# Designing a nanobody against a HIT domain-containing protein

The target is a HIT domain-containing protein: MINFELDERLAADTLPIADLPLSRVLLMNDARYPWVILVPRHASISEVFELSANDQQQLWREATQLGDAMKEALGGDKVNIAALGNVVSQLHVHVVIRRHSDATWPAPVWGNGSPKPYDLDEQAQLRDQLLALINGLDV

The starting nanobody, numbered sequentially along its chain: QLQLVESGGGLVQAGGSLRLSCTASGSTDSMGWFRQGPGKEREFVAVITKSRGKAYYVDSVKGRFTISRDNAKNTLYLQMNSLKSEDTAVYYCAAIKGSNSWFWNYWGKGTRVTVSS

In silico complex, binder last:
């Protein structure tokens, strides 16, 4: 059992997907956007610069490669990558696929409107697809 | 309404090969293959992206199956090599199309693949 533990608020708002070499991948439970969260599996880390240089590079590789794969597979216009942390201090990186036609373009998604939870069929389809994308990454 | 028509299924011995085709009646954002084995849930097999033609596969077929796309013909292919009995399934072509859809919203009727041992 690893000593890493996912923050309860992150767990409550997301669906677990998989682990990459460094990060746990979570799907934000908001069907308005393909939106994943990468949580580096380190105890007691709140800022990117608390990671070693190698882990900082690994985190960026994981975020950018997954973001690229998602943008291409799902037909997005842009990827937003951000580390905020104003509410949940545990270090986590958002990767959000955007379209010019999405609900909040060009505004950021954070704090904007109400989440639309996935139904069971939507969860299964997207989870399987995300797993396939993750398995195809060179991370 | 976008229509997707699969072909190329059949009976094949283990270790053999088949090539599936799927013709779309119009353009799509993404196209992919799913399959449903006897008594199982439908599962993702592969997707190919429109713009850069990147391919992604479920782990169980990686290295054996190749997805490809001919945009001029609106046709998706799945080359299946080194077939195993667990590859027996109805194979479905699927597509994502529409400005507000992030989900596979168009499906073909499927083509049956049977791998005998």
């Amino acid at each position: 059992m690893i000593n890493f533990e996912l923050d309860e608020r992150l767990a409550a708002d997301t669906l677990p997907i998989a682990d990459l070499p460094l990060s746990r991948v979570l799907l934000m439970n908001d069907a308005r956007y393909p939106w994943v969260i990468l949580v580096p599996r380190h105890a007691s880390i709140s800022e990117v610069f608390e990671l070693s240089a190698n882990d900082q590079q690994q985190l960026w590789r994981e975020a950018t490669q997954l973001g690229d794969a998602m943008k291409e597979a799902l037909g997005g216009d842009k990827v937003n990558i951000a580390a905020l942390g104003n509410v949940v201090s545990q270090l986590h990186v958002h990767v959000v696929i955007r379209r010019h036609s999405d609900a909040t373009w060009p505004a950021p998604v954070w704090g904007n409107g109400s989440p639309k939870p996935y139904d069971l069929d939507e969860q299964a389809q997207l989870r399987d697809q995300l797993l396939a994308l993750i398995n195809g990454l060179d991370v | 309404q976008l229509q997707l028509v699969e072909s190329g299924g059949g009976l094949v011995q283990a270790g053999g090969s088949l090539r599936l085709s799927c013709t779309a009646s119009g353009s799509t954002d993404s196209m992919g293959w799913f399959r449903q084995g006897p008594g199982k849930e439908r599962e993702f097999v592969a997707v190919i992206t429109k713009s850069r033609g990147k391919a992604y596969y479920v782990d169980s077929v990686k290295g054996r199956f190749t997805i490809s796309r001919d945009n001029a013909k609106n046709t998706l292919y799945l080359q299946m090599n080194s077939l195993k009995s667990e590859d027996t399934a109805v194979y479905y072509c699927a597509a994502i199309k529409g400005s507000n859809s992030w989900f596979w919203n168009y499906w073909g009727k499927g083509t049956r693949v049977t791998v005998s041992s």

All structures and binding effects described here come from computation, not from measurement.

1. What does W102Y+F103L+W104L do for the starting nanobody? It is predicted to be advantageous and is kept. The starting design cannot be placed reliably on the target, but this mutant can. Its Y102 lies against target A31, Y33, P34, L74 and Y118, hydrogen-bonding to Y118 and the A31 and Y33 backbone. Binder L103 rests on target E122, while L104 grazes target Q125 and Q129. Smaller side chains may fit better here, though no single swap can be credited.

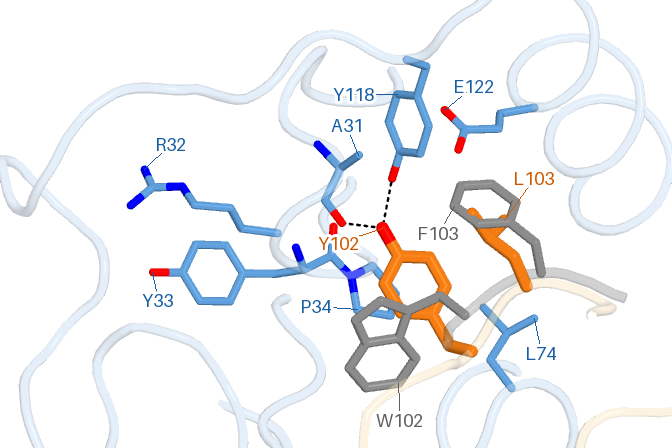
W102Y+F103L near target Y33, P34, Y118 and E122, with old side chains gray, new ones orange and target residues blue. Each close-up shows one of several predicted models, with close polar atoms joined by dashes; the text counts only contacts that most of the models share.

2. How does K50S+K54L+N100D fare? It comes out behind in the prediction and is dropped. Binder position 50 makes no lasting contact either way, and L54 gains contact with target E72. However, D100 loses the hydrogen bond from N100 to target S101, and binder Y102 loses its bonds to target A31 and Y118, which may outweigh that gain.

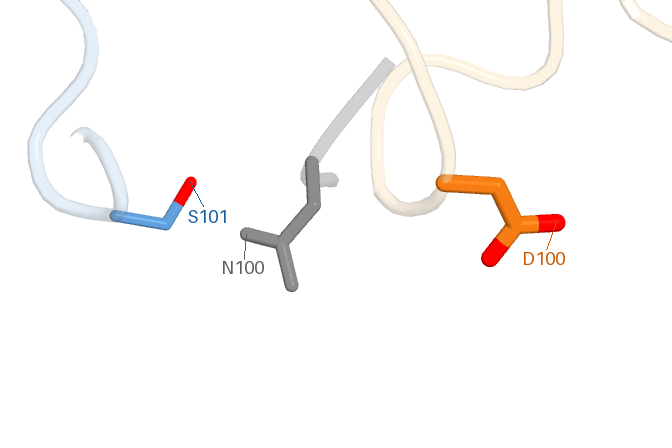
N100D beside target S101.

3. What follows from T49I+G98S? The pair is predicted to be severely damaging, leaving no dependable binding arrangement. Binder T49 had hydrogen-bonded to target E72 while nestling against E72 and A73, and G98 had brushed target R99. Isoleucine lacks threonine's hydroxyl and serine needs more room than glycine, so either swap could be responsible.

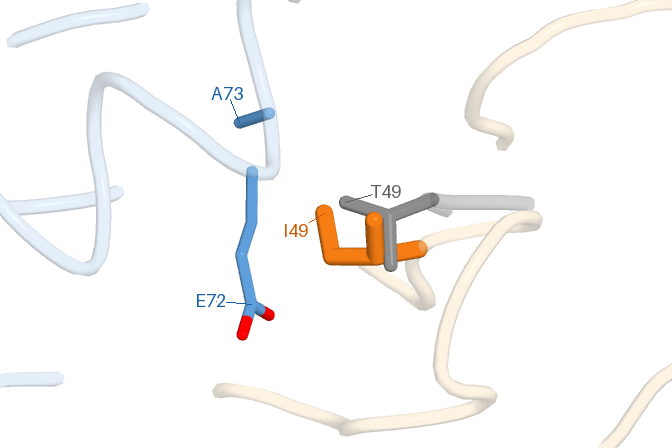
T49I beside target E72 and A73.

4. Where does R52N+Y56L+S99Q land? Far behind in the prediction, without a reliable placement. The swaps remove the binder arginine that formed salt bridges to target D68 and E72, and the aromatic ring lying on target A132 and L133. Both are plausible costs. Binder S99 bonded to target R99 and S101 through its backbone, so its swap is harder to judge.

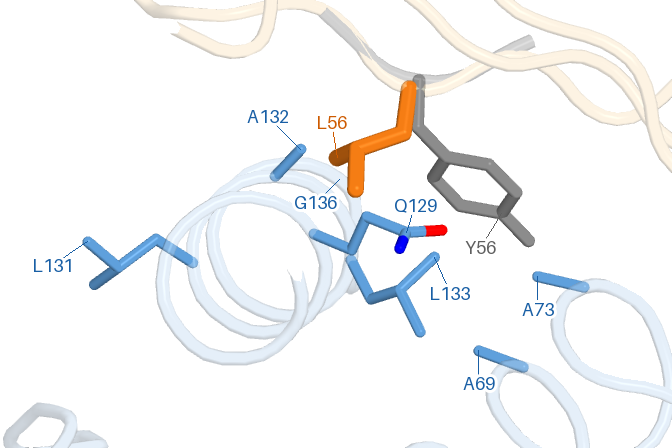
Y56L, overlaid on the earlier design's pose, near target A73, A132 and L133.

5. What about S30R+S51R? The predicted effect is positive, and both swaps carry forward. Binder R30 keeps serine's hydrogen bond to the target A73 backbone and also reaches L74, while R51 gives up a bond to target E72. Binder K54 now meets target E72, and Y56 trades target A132 for A73, but R52 loses its salt bridge to target D68 and its backbone bond to E72. These mixed changes do not clearly explain the gain.

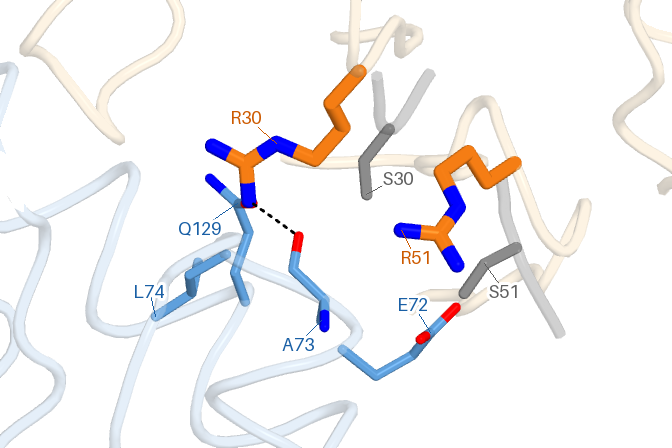
S30R+S51R near target E72, A73 and L74.

6. How does R30W+R52D+Y56F compare? It is a much poorer predicted binder, with no trustworthy fit. Binder R52 had paired with target E72, and aspartate would put a negative charge beside that acid. Repulsion is a reasonable suspect, but the bulky W30 and the hydroxyl missing from F56 may also matter.

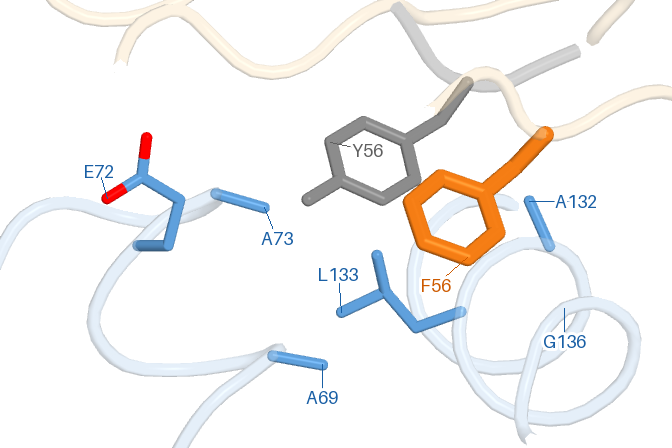
Y56F near target A73, A132 and L133.

7. What happens with R30H+Y56V+S99N? The predicted effect is strongly negative, and the complex becomes uncertain. Binder R30 had contacted target A73 and L74, Y56 had spanned target A73 and L133, and S99 had only skimmed target R99. Valine may be too short to replace the ring, although this mutant does not isolate it.

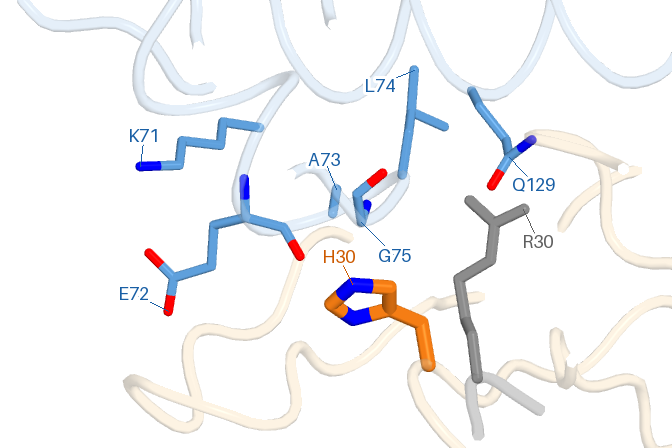
R30H near target E72, A73 and L74.

8. And R30Q+Y102V? It falls far behind in the prediction and cannot be docked with confidence. Binder Y102 had covered target A31, Y33, P34, L74 and Y118, supplying hydrogen bonds as well. Valine offers neither that broad surface nor a hydroxyl, a likely cost, though R30Q may contribute.

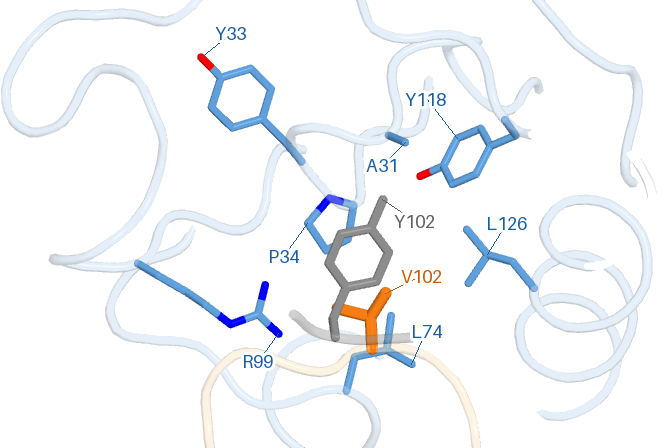
Y102V near target A31, Y33, P34, L74 and Y118.

9. What does K97R do? It is predicted to be tolerated, with essentially no change, so K97 stays. Neither side chain engages the target consistently. A backbone hydrogen bond appears from binder S101 to target R99 without evident benefit.

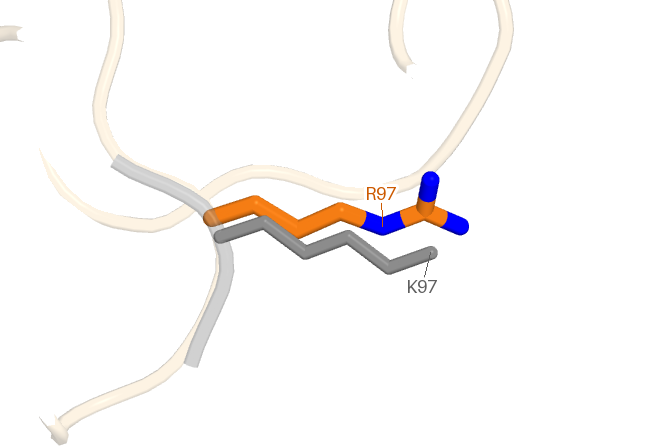
K97R, with no target residue near enough to draw.

10. How does R30N fare? It is a better predicted binder and becomes the best design so far. Asparagine gives up arginine's contact with target L74 but hydrogen-bonds to the backbone of both E72 and A73. Binder R51 now forms a salt bridge with target E72, and R52 recovers its bridge to target D68 and backbone bond to E72, although Y102 loses its bond to target Y33. The shorter side chain may let those arginines settle against the acidic helix.

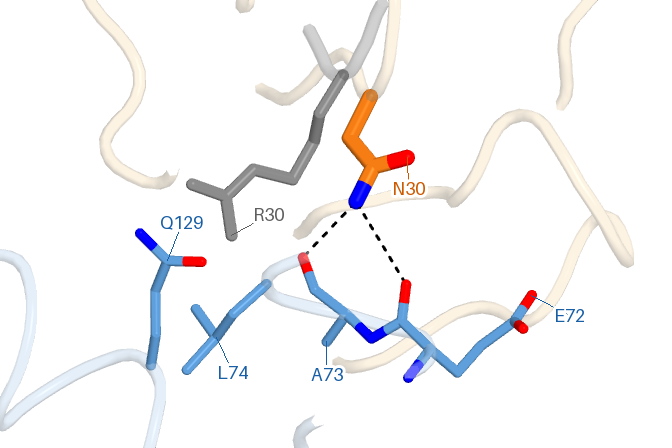
R30N near target E72, A73 and L74.

11. What is the effect of R51E? It is predicted to be damaging, so arginine stays. The salt bridge to target E72 disappears, and neighboring binder R52 loses its bridge to target D68 and backbone bond to E72. New hydrogen bonds from binder F44 and Y102 do not compensate. This acidic patch probably repels the glutamate.

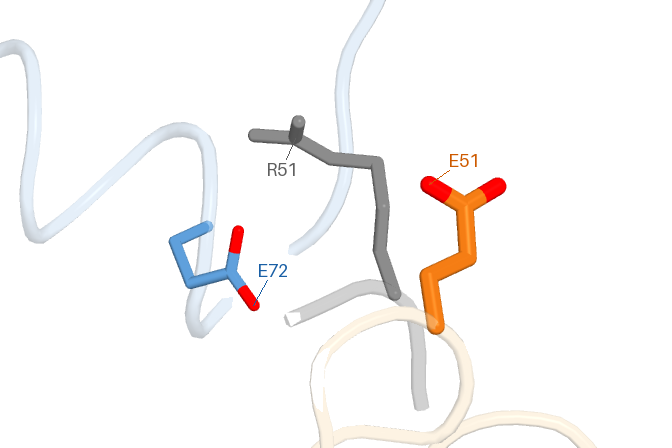
R51E beside target E72.

12. Where does I96Q land? It comes out ahead in the prediction and is adopted. Isoleucine had no persistent contact, whereas glutamine lightly touches target L74 and R99. Binder Y102 now leans on target R99 but loses its bonds to A31 and Y118, and binder N100 loses its bond to target S101. The contacts alone do not account for the improvement.

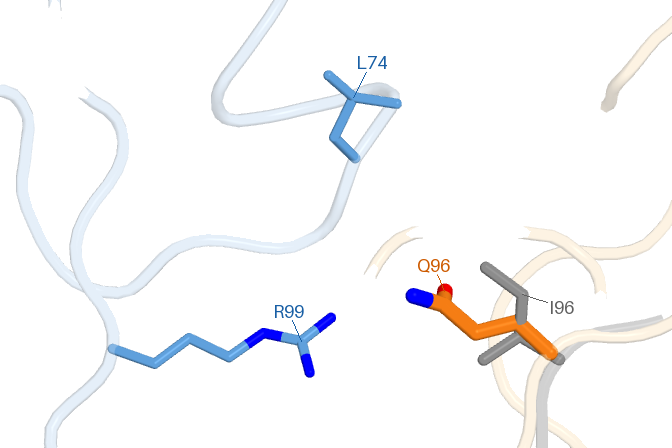
I96Q near target L74 and R99.

13. What follows from T49R? The predicted effect is strongly negative. Arginine makes a salt bridge with target E72 and bonds to the K71 and E72 backbone. Yet binder R51 loses its own bridge to E72, R52 loses its backbone bond there, and Y102 shifts from target L74 toward A31 and Y33. The long side chain seems to compete with its neighbors, so an attractive new contact can still be a net loss.

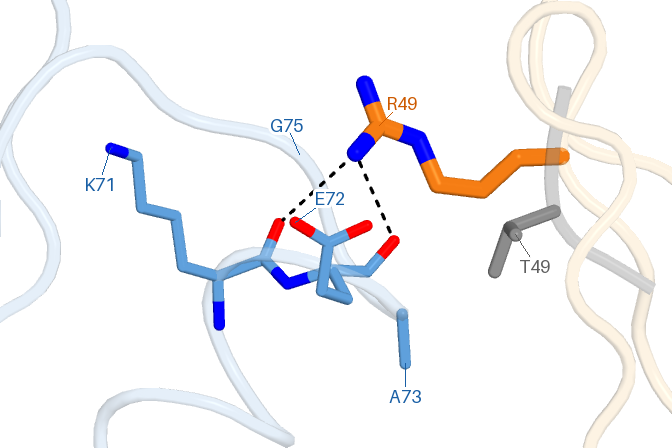
T49R near target K71, E72 and A73.

14. How does R52N+N100W compare with the best design so far? It is a far poorer predicted binder. Binder N52 hydrogen-bonds to target E72 but cannot replace arginine's salt bridge to D68. Binder T49 and K54 also lose contact with target A73 and E72, respectively. Position 100 only grazes target R99 before and after, which points toward R52N as the larger cost without proving it.

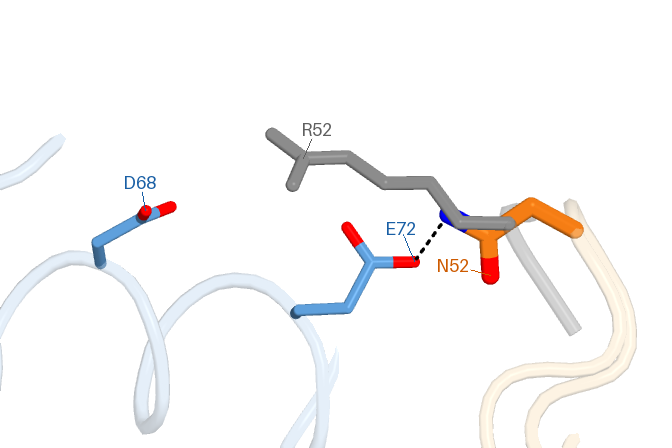
R52N beside target D68 and E72.

15. What happens with N30L+Q96T+L103H? It is predicted to be highly damaging, and no reliable complex emerges. Leucine lacks the amide of binder N30, which had bonded to the target A73 backbone. Threonine shortens the reach toward target L74 and R99, and histidine adds polarity where binder L103 lay against target E122, Q125 and L126. Their effects cannot be separated.

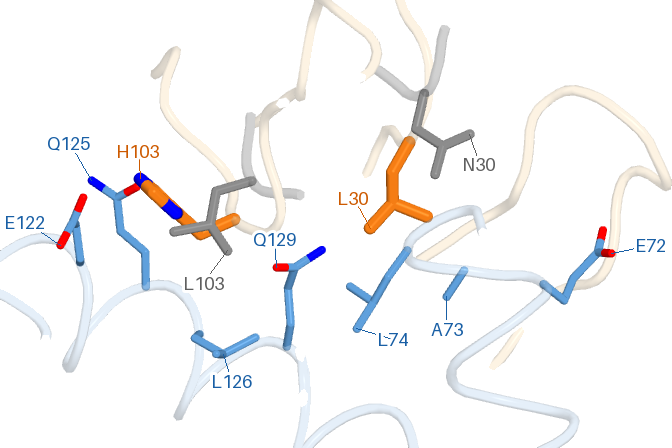
N30L+L103H with target A73, E122, Q125 and L126.

16. What about L104T? It comes out behind in the prediction, and leucine remains. Threonine keeps the backbone hydrogen bond to target Q125 and adds another to the same residue, while binder Q96 gains a bond to the target L74 backbone. These gains leave the setback unexplained.

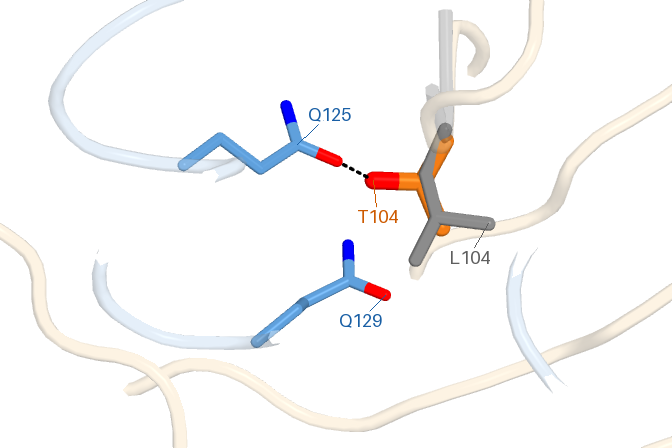
L104T near target Q125 and Q129.

17. How does K54Y+Y102S fare? The predicted effect is negative, and neither swap is kept. Binder Y54 rests on target E72 as lysine did. Binder S102 still touches target L74 but no longer P34 or R99. Losing the ring probably costs more than is recovered by new bonds from binder N30 to target E72 and binder N100 to target S101.

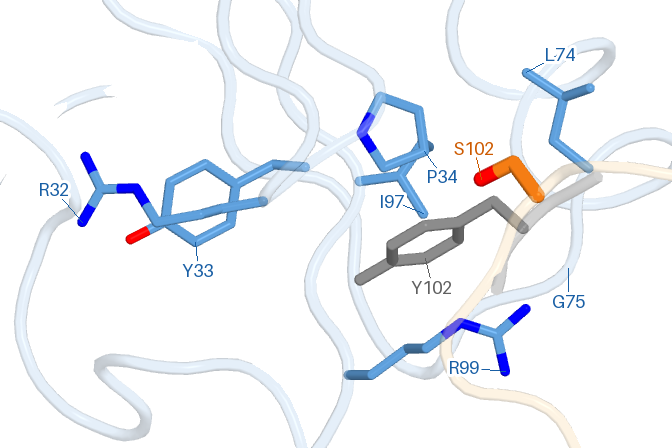
Y102S near target P34, L74 and R99.

The best design overall is mutant 12, which carries S30N+S51R+I96Q+W102Y+F103L+W104L relative to the start. It is a far better predicted binder, with a confidently modelled interface.

Its sequence: QLQLVESGGGLVQAGGSLRLSCTASGSTDNMGWFRQGPGKEREFVAVITKRRGKAYYVDSVKGRFTISRDNAKNTLYLQMNSLKSEDTAVYYCAAQKGSNSYLLNYWGKGTRVTVSS

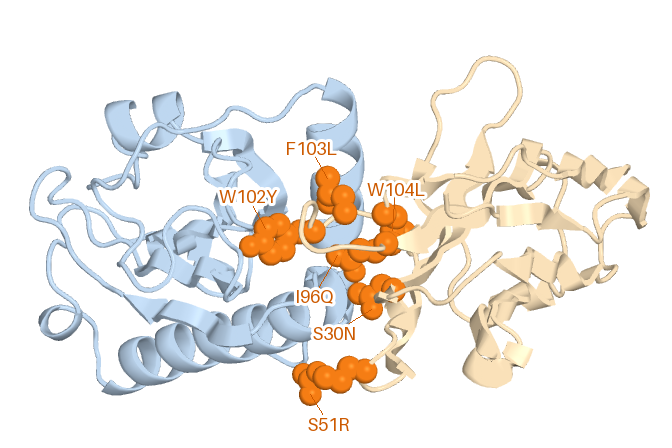
The final complex, with the target pale blue, the binder pale orange and the changed side chains as orange spheres.

Against the target's acidic D68 and E72, the predictions favor arginines at binder positions 51 and 52. They favor compact polar residues alongside: T49 bonding to target E72, and N30 to the target A73 backbone. Aromatic rings cover the less polar surfaces, with binder Y56 on target A73 and L133, and binder Y102 on target P34, L74 and nearby R99, although neither was swapped alone. Binder L103, L104, F34 and F44 line the target helix from E122 to A132, while the backbone of binder S99 and S101 holds target R99.

The predictions disfavor an acid at binder position 51, arginine at 49 and threonine at 104, as well as every tested combination that removes R52, Y56 or Y102. They favor preserving this shared network over adding a hydrogen bond or salt bridge at its expense.